# Reading an antibody interface on an Alteromonas DUF6436 protein

The target was a DUF6436 domain-containing protein from Alteromonas, possibly just one domain of it: MPGWLKWALLSLWALSLLAGMLLYSQRQLTDFDPSLALSQAAASPTFDAAFVELLKDNGVKPGSIVHLQSDAGCYCNQLTAPHKRQLSARLGENYQLKQISLDASPALQNLITAFPAVAIVDKQGVLRYLGPYATGYGCFTGATLVDFIARAATATTSPGAIINAQATGCFCQT

The starting binder was an antibody Fv: VH: EVQLLESGGGLVQPGGSLRLSCAASGFTLSDYSLAWVRQAPGKGLEWVSLLFDFSGKIYYADSVKGRFTISRDNSKNTLFLQMNRLRVEDTAVYFCVRRGEKSAGSLDLWGRGTLVTVSS VL: DIQMTQSPSTLSASVGDRVTMTCRASQTVFSFLAWYQQKPGKAPKLLIYQATNLQSGIPSRFSGSGSGTEFTLTISSLQPDDVATYYCQQGLSGSTFGLGTKVEIK

The site was largely helical. Target Ala49, Ala50 and Leu54 offered nonpolar surface beside the charged Glu53, Lys56 and Asp57. Val52, Val60, Pro62 and Val121 formed a hydrophobic patch near the heavy chain, while the light chain faced the Ser44–Thr46 loop and helical residues including Ala37, Ala41 and Leu111.

Binder residues carry H: or L: for the heavy or light chain, and unprefixed residues belong to the target. Numbering runs sequentially along each chain. Nothing was measured in a lab: every structure and outcome here came from a computer prediction. Each variant was built on, and compared with, the best design so far, called the reference.

## CDR-H2 and the light-chain loops

The first variant paired H:p.Phe52Leu with H:p.Tyr59Lys, and predicted affinity fell sharply. H:Phe52 had rested on Ala49, Ala50 and Glu53, while H:Tyr59 had covered Pro45, Thr46 and Ala49 and hydrogen-bonded to the Pro45 backbone. The variant could not be placed reliably on the target. Both rings may have mattered as covers for this surface, but neither loss was tested alone.

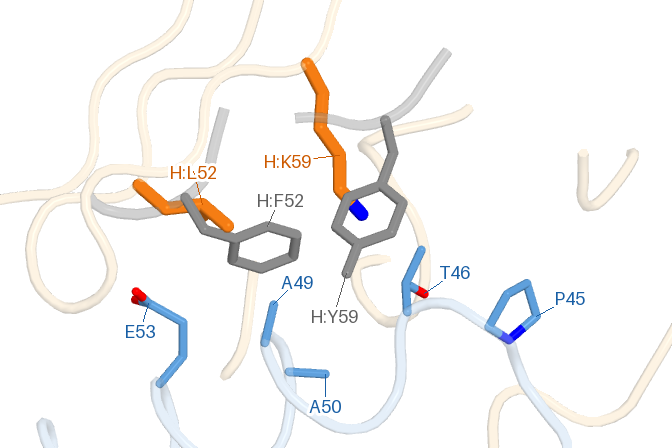
H:p.Phe52Leu and H:p.Tyr59Lys near Pro45, Ala49 and Glu53, with old side chains in gray, new ones in orange and target residues in blue. Each close-up shows one of several predicted models, with close polar atoms joined by dashes; the text goes by what most predictions agree on, which may be fewer bonds.

With H:p.Gly100Asp and L:p.Ser31Lys, predicted affinity stayed about level. The new aspartate sat near the like-charged Asp57, and the lysine only grazed Asn110, where the serine had made a hydrogen bond. H:Arg99 also lost its salt bridge to Glu53. New backbone hydrogen bonds from CDR-H2 to Glu53 may have compensated.

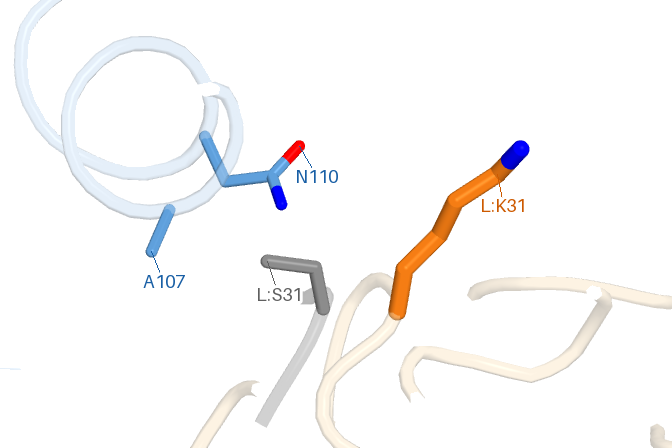
L:p.Ser31Lys beside Ala107 and Asn110.

L:p.Ser93Thr scored above the starting design. Serine had hydrogen-bonded to Ser44, whereas threonine packed against it and made a backbone hydrogen bond to Thr46, as L:Leu92 and L:Gly94 lost theirs. L:Phe32 also reached Ala107. The extra methyl group perhaps seated CDR-L3 better in this setting. The variant became the reference.

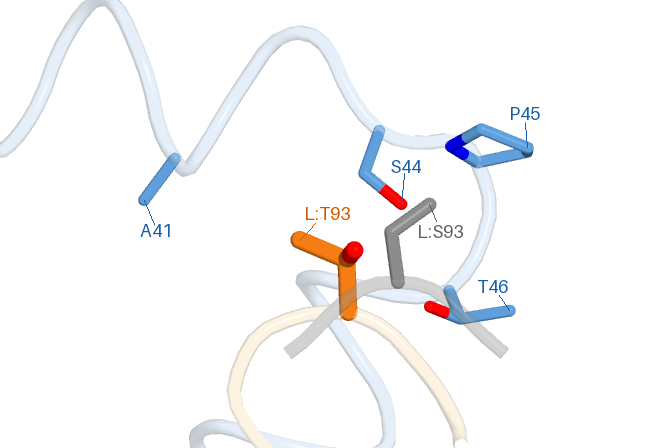
L:p.Ser93Thr with Ala41, Ser44, Pro45 and Thr46.

## The charged helix face and the rim

Combining H:p.Asp31Asn and H:p.Glu101Arg left the modelled interaction essentially unchanged. Position H:31 bonded to Lys56 through its backbone, which asparagine could do equally well. H:Glu101 had only brushed Asp57, and its replacement put a positive charge near Lys56 with no evident net cost.

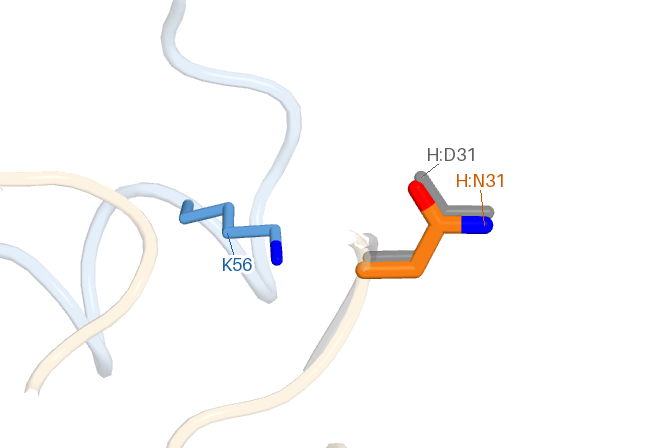
H:p.Asp31Asn next to Lys56.

H:p.Ser33His made the antibody far less likely to bind, by the model. The serine had hydrogen-bonded to Glu53, and with histidine no dependable complex emerged. Histidine can form hydrogen bonds too, so its bulk was a plausible cause.

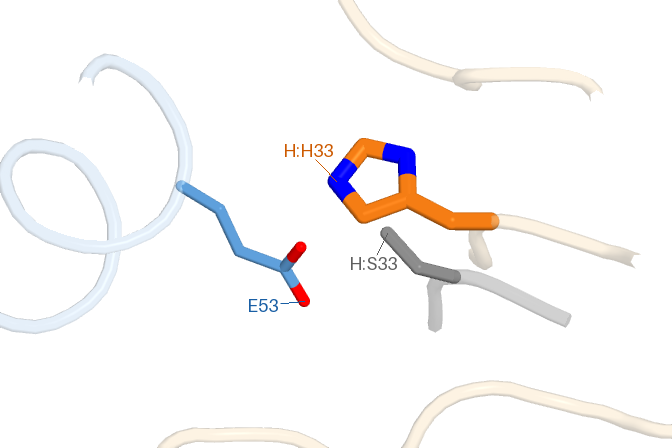
H:p.Ser33His facing Glu53.

After L:p.Gln50Lys, predicted affinity was much the same. Glutamine had made only glancing contact with Pro106 and Ala107, and lysine found no lasting partner, as might be expected at the rim of an interface.

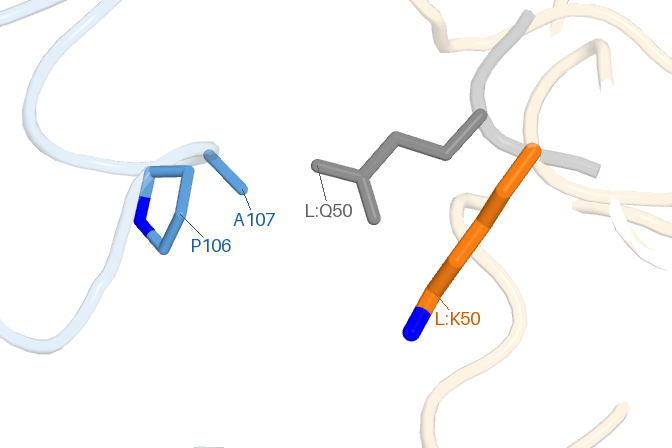
L:p.Gln50Lys near Pro106 and Ala107.

## The Val52 patch and the Ser44–Thr46 loop

The modelled interaction got weaker with H:p.Phe54Gly. The phenylalanine had nestled among Val52, Lys56, Val60, Lys61, Pro62, Val121 and Gly125. Glycine, with no side chain, merely skimmed Lys56, Gln124 and Gly125, so lost hydrophobic packing was the likely cost.

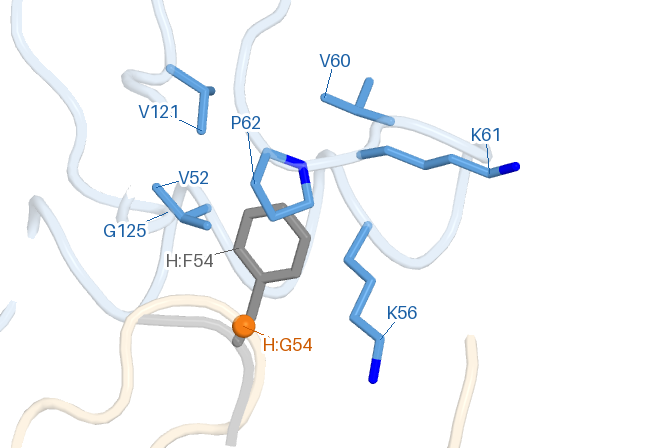
H:p.Phe54Gly at the patch that includes Val52, Val60, Pro62 and Val121.

A variant carrying H:p.Tyr59Ser and L:p.Thr93His scored far below the reference. The tyrosine had lain against Thr46 and Ala49, and the threonine had engaged Ser44 and Thr46. No trustworthy pose remained. One edit removed a ring and the other added one beside the same target loop, and either could have been responsible.

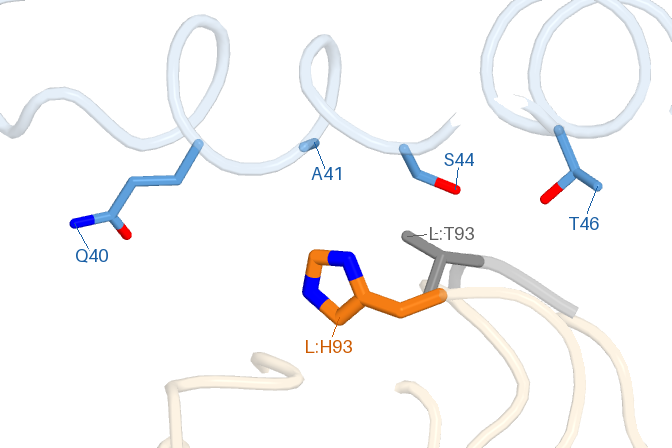
L:p.Thr93His with Gln40, Ala41, Ser44 and Thr46.

For L:p.Thr28Arg together with L:p.Gln50Ser, predicted affinity was lower. The threonine had scarcely reached Gln40, but arginine hydrogen-bonded to it and to the backbone of Ser35 and Leu36, and packed on Ala37. Position L:50 lost its faint contacts, and the bond to Thr46 passed from L:Thr93 to L:Gly94. These changes did not explain the decline, a reminder that added contacts need not improve a prediction.

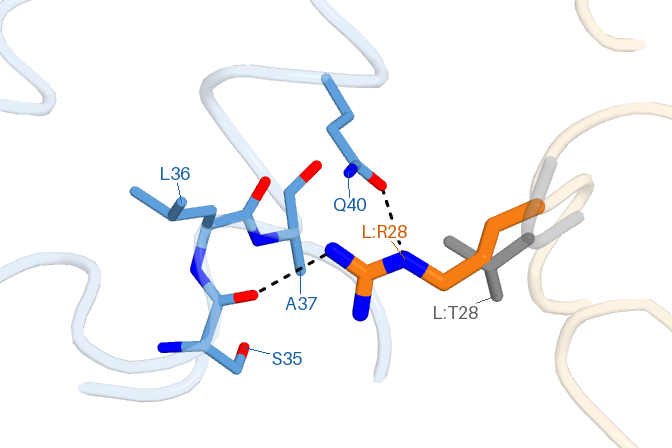
L:p.Thr28Arg alongside Ser35, Leu36, Ala37 and Gln40.

H:p.Phe54His sent predicted affinity steeply down. Histidine still packed against Val52, Lys56, Lys61 and Pro62, but no longer against Val60, Val121 or Gly125. Burying a polar ring on a greasy patch flanked by lysines may have cost more than leaving it empty, which would explain why glycine had done less harm.

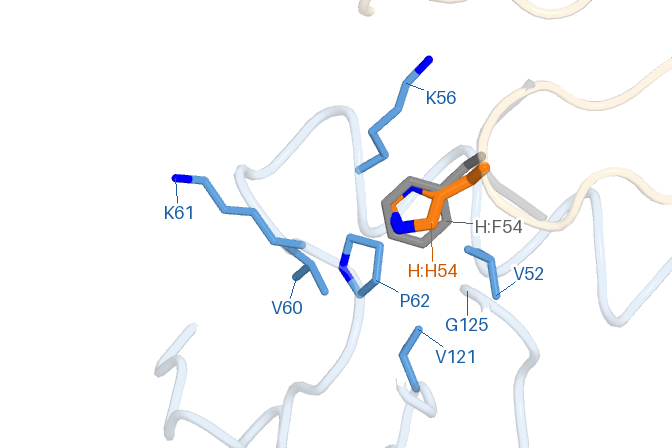
H:p.Phe54His among Val52, Lys56, Val60, Lys61, Pro62 and Val121.

## The heavy-chain loops and CDR-L3

When H:p.Tyr32His was joined with H:p.Phe52Tyr, the modelled interaction weakened. Both residues at H:32 made only light contact with Lys56, and H:Tyr52 covered Ala49, Ala50 and Glu53 just as phenylalanine had. Elsewhere, H:Arg99 gained a salt bridge to Asp57 while H:Lys57 and H:Lys102 lost packing. The added hydroxyl may have suited the alanines poorly, but the contacts gave no clear cause.

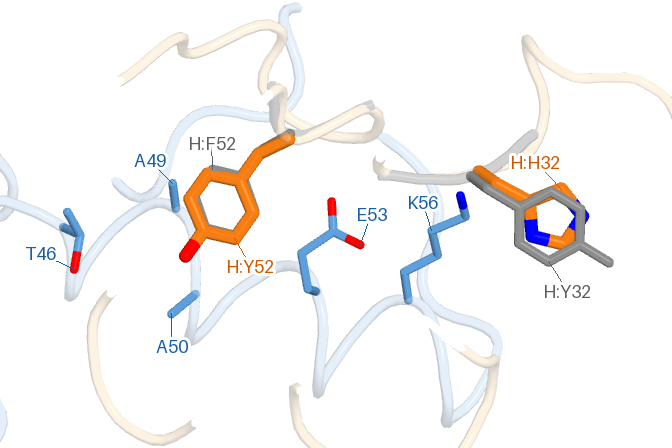
H:p.Phe52Tyr and H:p.Tyr32His with Ala49, Ala50, Glu53 and Lys56.

The pair H:p.Glu101Thr and L:p.Thr93Ser scored below the reference. Position H:101 stayed at the fringe of Asp57. The restored serine hydrogen-bonded to Ser44 again, L:Gly94 took over the bond to Thr46, and H:Phe54 lost touch with Gly125. The drop was consistent with the earlier gain from L:Thr93, although the heavy-chain edit could have contributed.

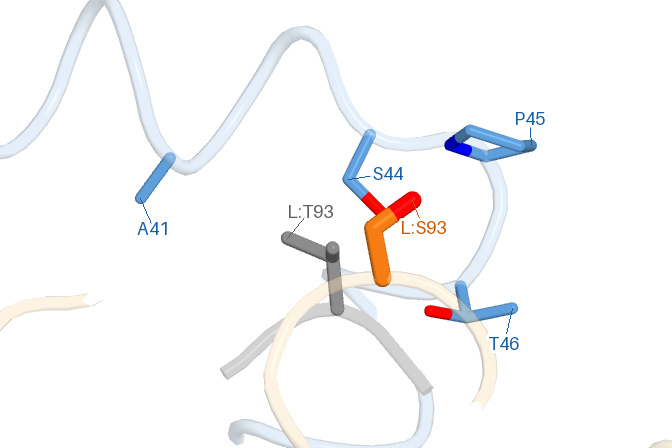
L:p.Thr93Ser beside Ser44, Pro45 and Thr46.

With H:p.Phe54Met and H:p.Tyr59Phe, predicted affinity rose. Methionine kept the phenylalanine's packing partners except Val121, and both it and H:Asp53 gained backbone hydrogen bonds to Glu53. H:Phe59 lay on Pro45 and Thr46, where tyrosine had lain on Thr46 and Ala49, and H:Ser55 reached Val126. A flexible nonpolar side chain may have let CDR-H2 settle closer, though the credit could not be divided between the edits. Both were carried into the new reference.

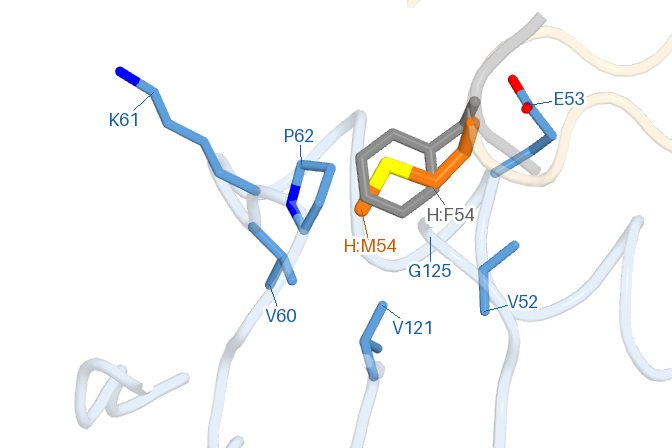
H:p.Phe54Met with Val52, Glu53, Val60, Pro62 and Gly125.

On this background, L:p.Thr93Ser alone made no appreciable difference to predicted affinity. Serine again swapped packing on Ser44 for a hydrogen bond, and L:Leu92 picked up the bond to Thr46. CDR-H2 lost its backbone bonds to Glu53, while L:Phe30 gained packing on Ala41. Threonine's advantage therefore seemed to depend on the rest of the interface. The reference kept it.

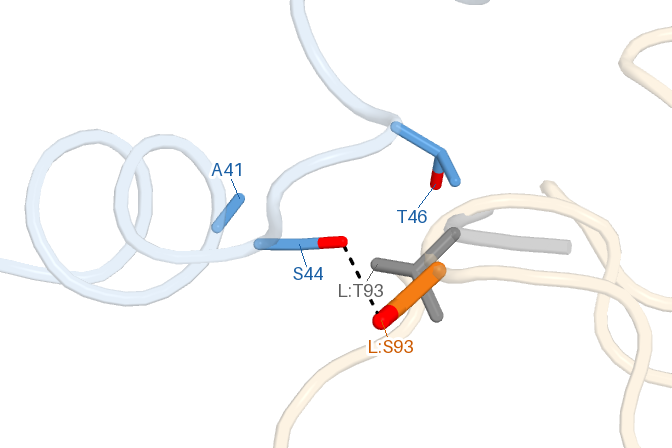
L:p.Thr93Ser near Ala41, Ser44 and Thr46.

## The helix from Glu53 to Asp57

A variant with H:p.Ser33Thr and H:p.Ala104Pro scored on a par with the reference. Threonine preserved the hydrogen bond to Glu53, suggesting that a small hydroxyl side chain fitted where histidine had not. Proline packed on Leu54, which alanine had hardly reached, and on Ala107. H:Lys102 lost its hold on Asp57, possibly cancelling that gain.

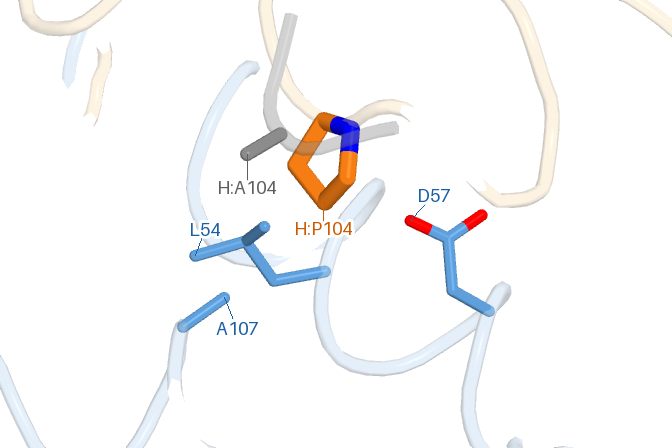
H:p.Ala104Pro with Leu54, Asp57 and Ala107.

H:p.Asp53Gln plus H:p.Leu107Phe strengthened the modelled interaction. The aspartate had formed a salt bridge with Lys56 but sat close to the equally negative Glu53. Neutral glutamine removed that repulsion, kept the backbone bond to Glu53, and both hydrogen-bonded to and packed against Lys56. Neither residue at H:107 touched the target consistently. Charge relief was thus a plausible explanation, though an indirect effect of H:Phe107 could not be excluded. Both edits were kept.

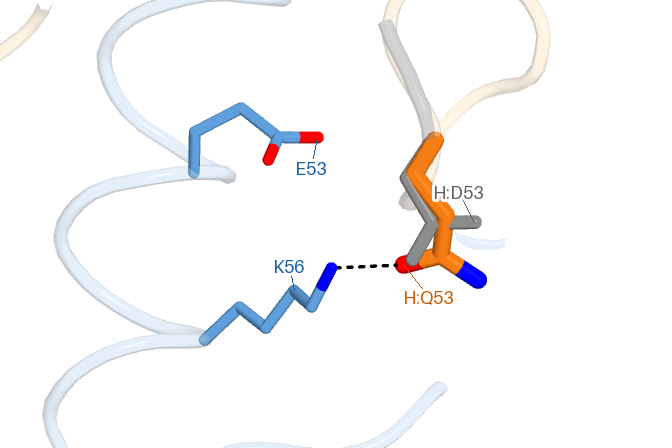
H:p.Asp53Gln beside Glu53 and Lys56.

## The whole interface

That last variant was the best overall. It carried H:p.Asp53Gln, H:p.Phe54Met, H:p.Tyr59Phe, H:p.Leu107Phe and L:p.Ser93Thr, had a confidently modelled interface, and scored far above the starting design.

Its sequences were: VH: EVQLLESGGGLVQPGGSLRLSCAASGFTLSDYSLAWVRQAPGKGLEWVSLLFQMSGKIFYADSVKGRFTISRDNSKNTLFLQMNRLRVEDTAVYFCVRRGEKSAGSFDLWGRGTLVTVSS VL: DIQMTQSPSTLSASVGDRVTMTCRASQTVFSFLAWYQQKPGKAPKLLIYQATNLQSGIPSRFSGSGSGTEFTLTISSLQPDDVATYYCQQGLTGSTFGLGTKVEIK

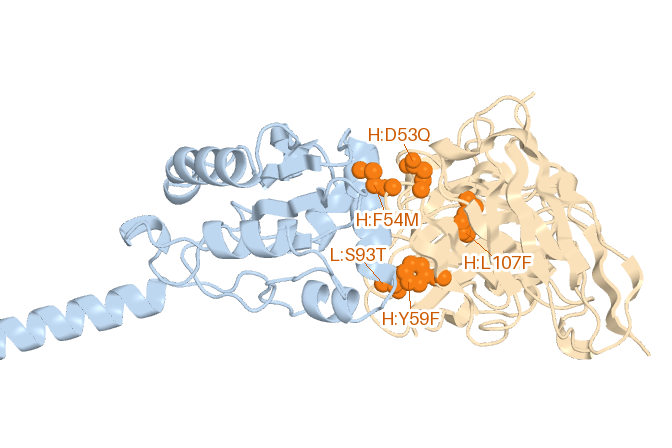
The final complex, with the target in pale blue, the binder in pale orange and side chains that differ from the start as orange spheres.

The predictions favored an interface centered on CDR-H2. Position H:54 called for a sizeable nonpolar side chain, methionine or phenylalanine, on the patch around Val52, Val60 and Pro62. The best design had phenylalanines at H:52 and H:59 over the stretch from Pro45 to Ala50, although these positions were only ever changed alongside others.

At the charged face, the model favored a small hydroxyl side chain at H:33 for Glu53 and, less certainly, neutral glutamine at H:53 beside Glu53 and Lys56. H:Arg99 paired with Glu53 and Asp57 in the final complex. On the light chain, threonine or serine at L:93 suited the Ser44 loop, with threonine ahead in some settings. L:Phe30, L:Phe32 and L:Leu92 supplied nonpolar packing around Leu111 but were never varied.

The predictions argued against histidine at H:33, histidine or glycine at H:54, and combinations that stripped the ring from H:59. Variants that added charges around the rim brought no predicted gain.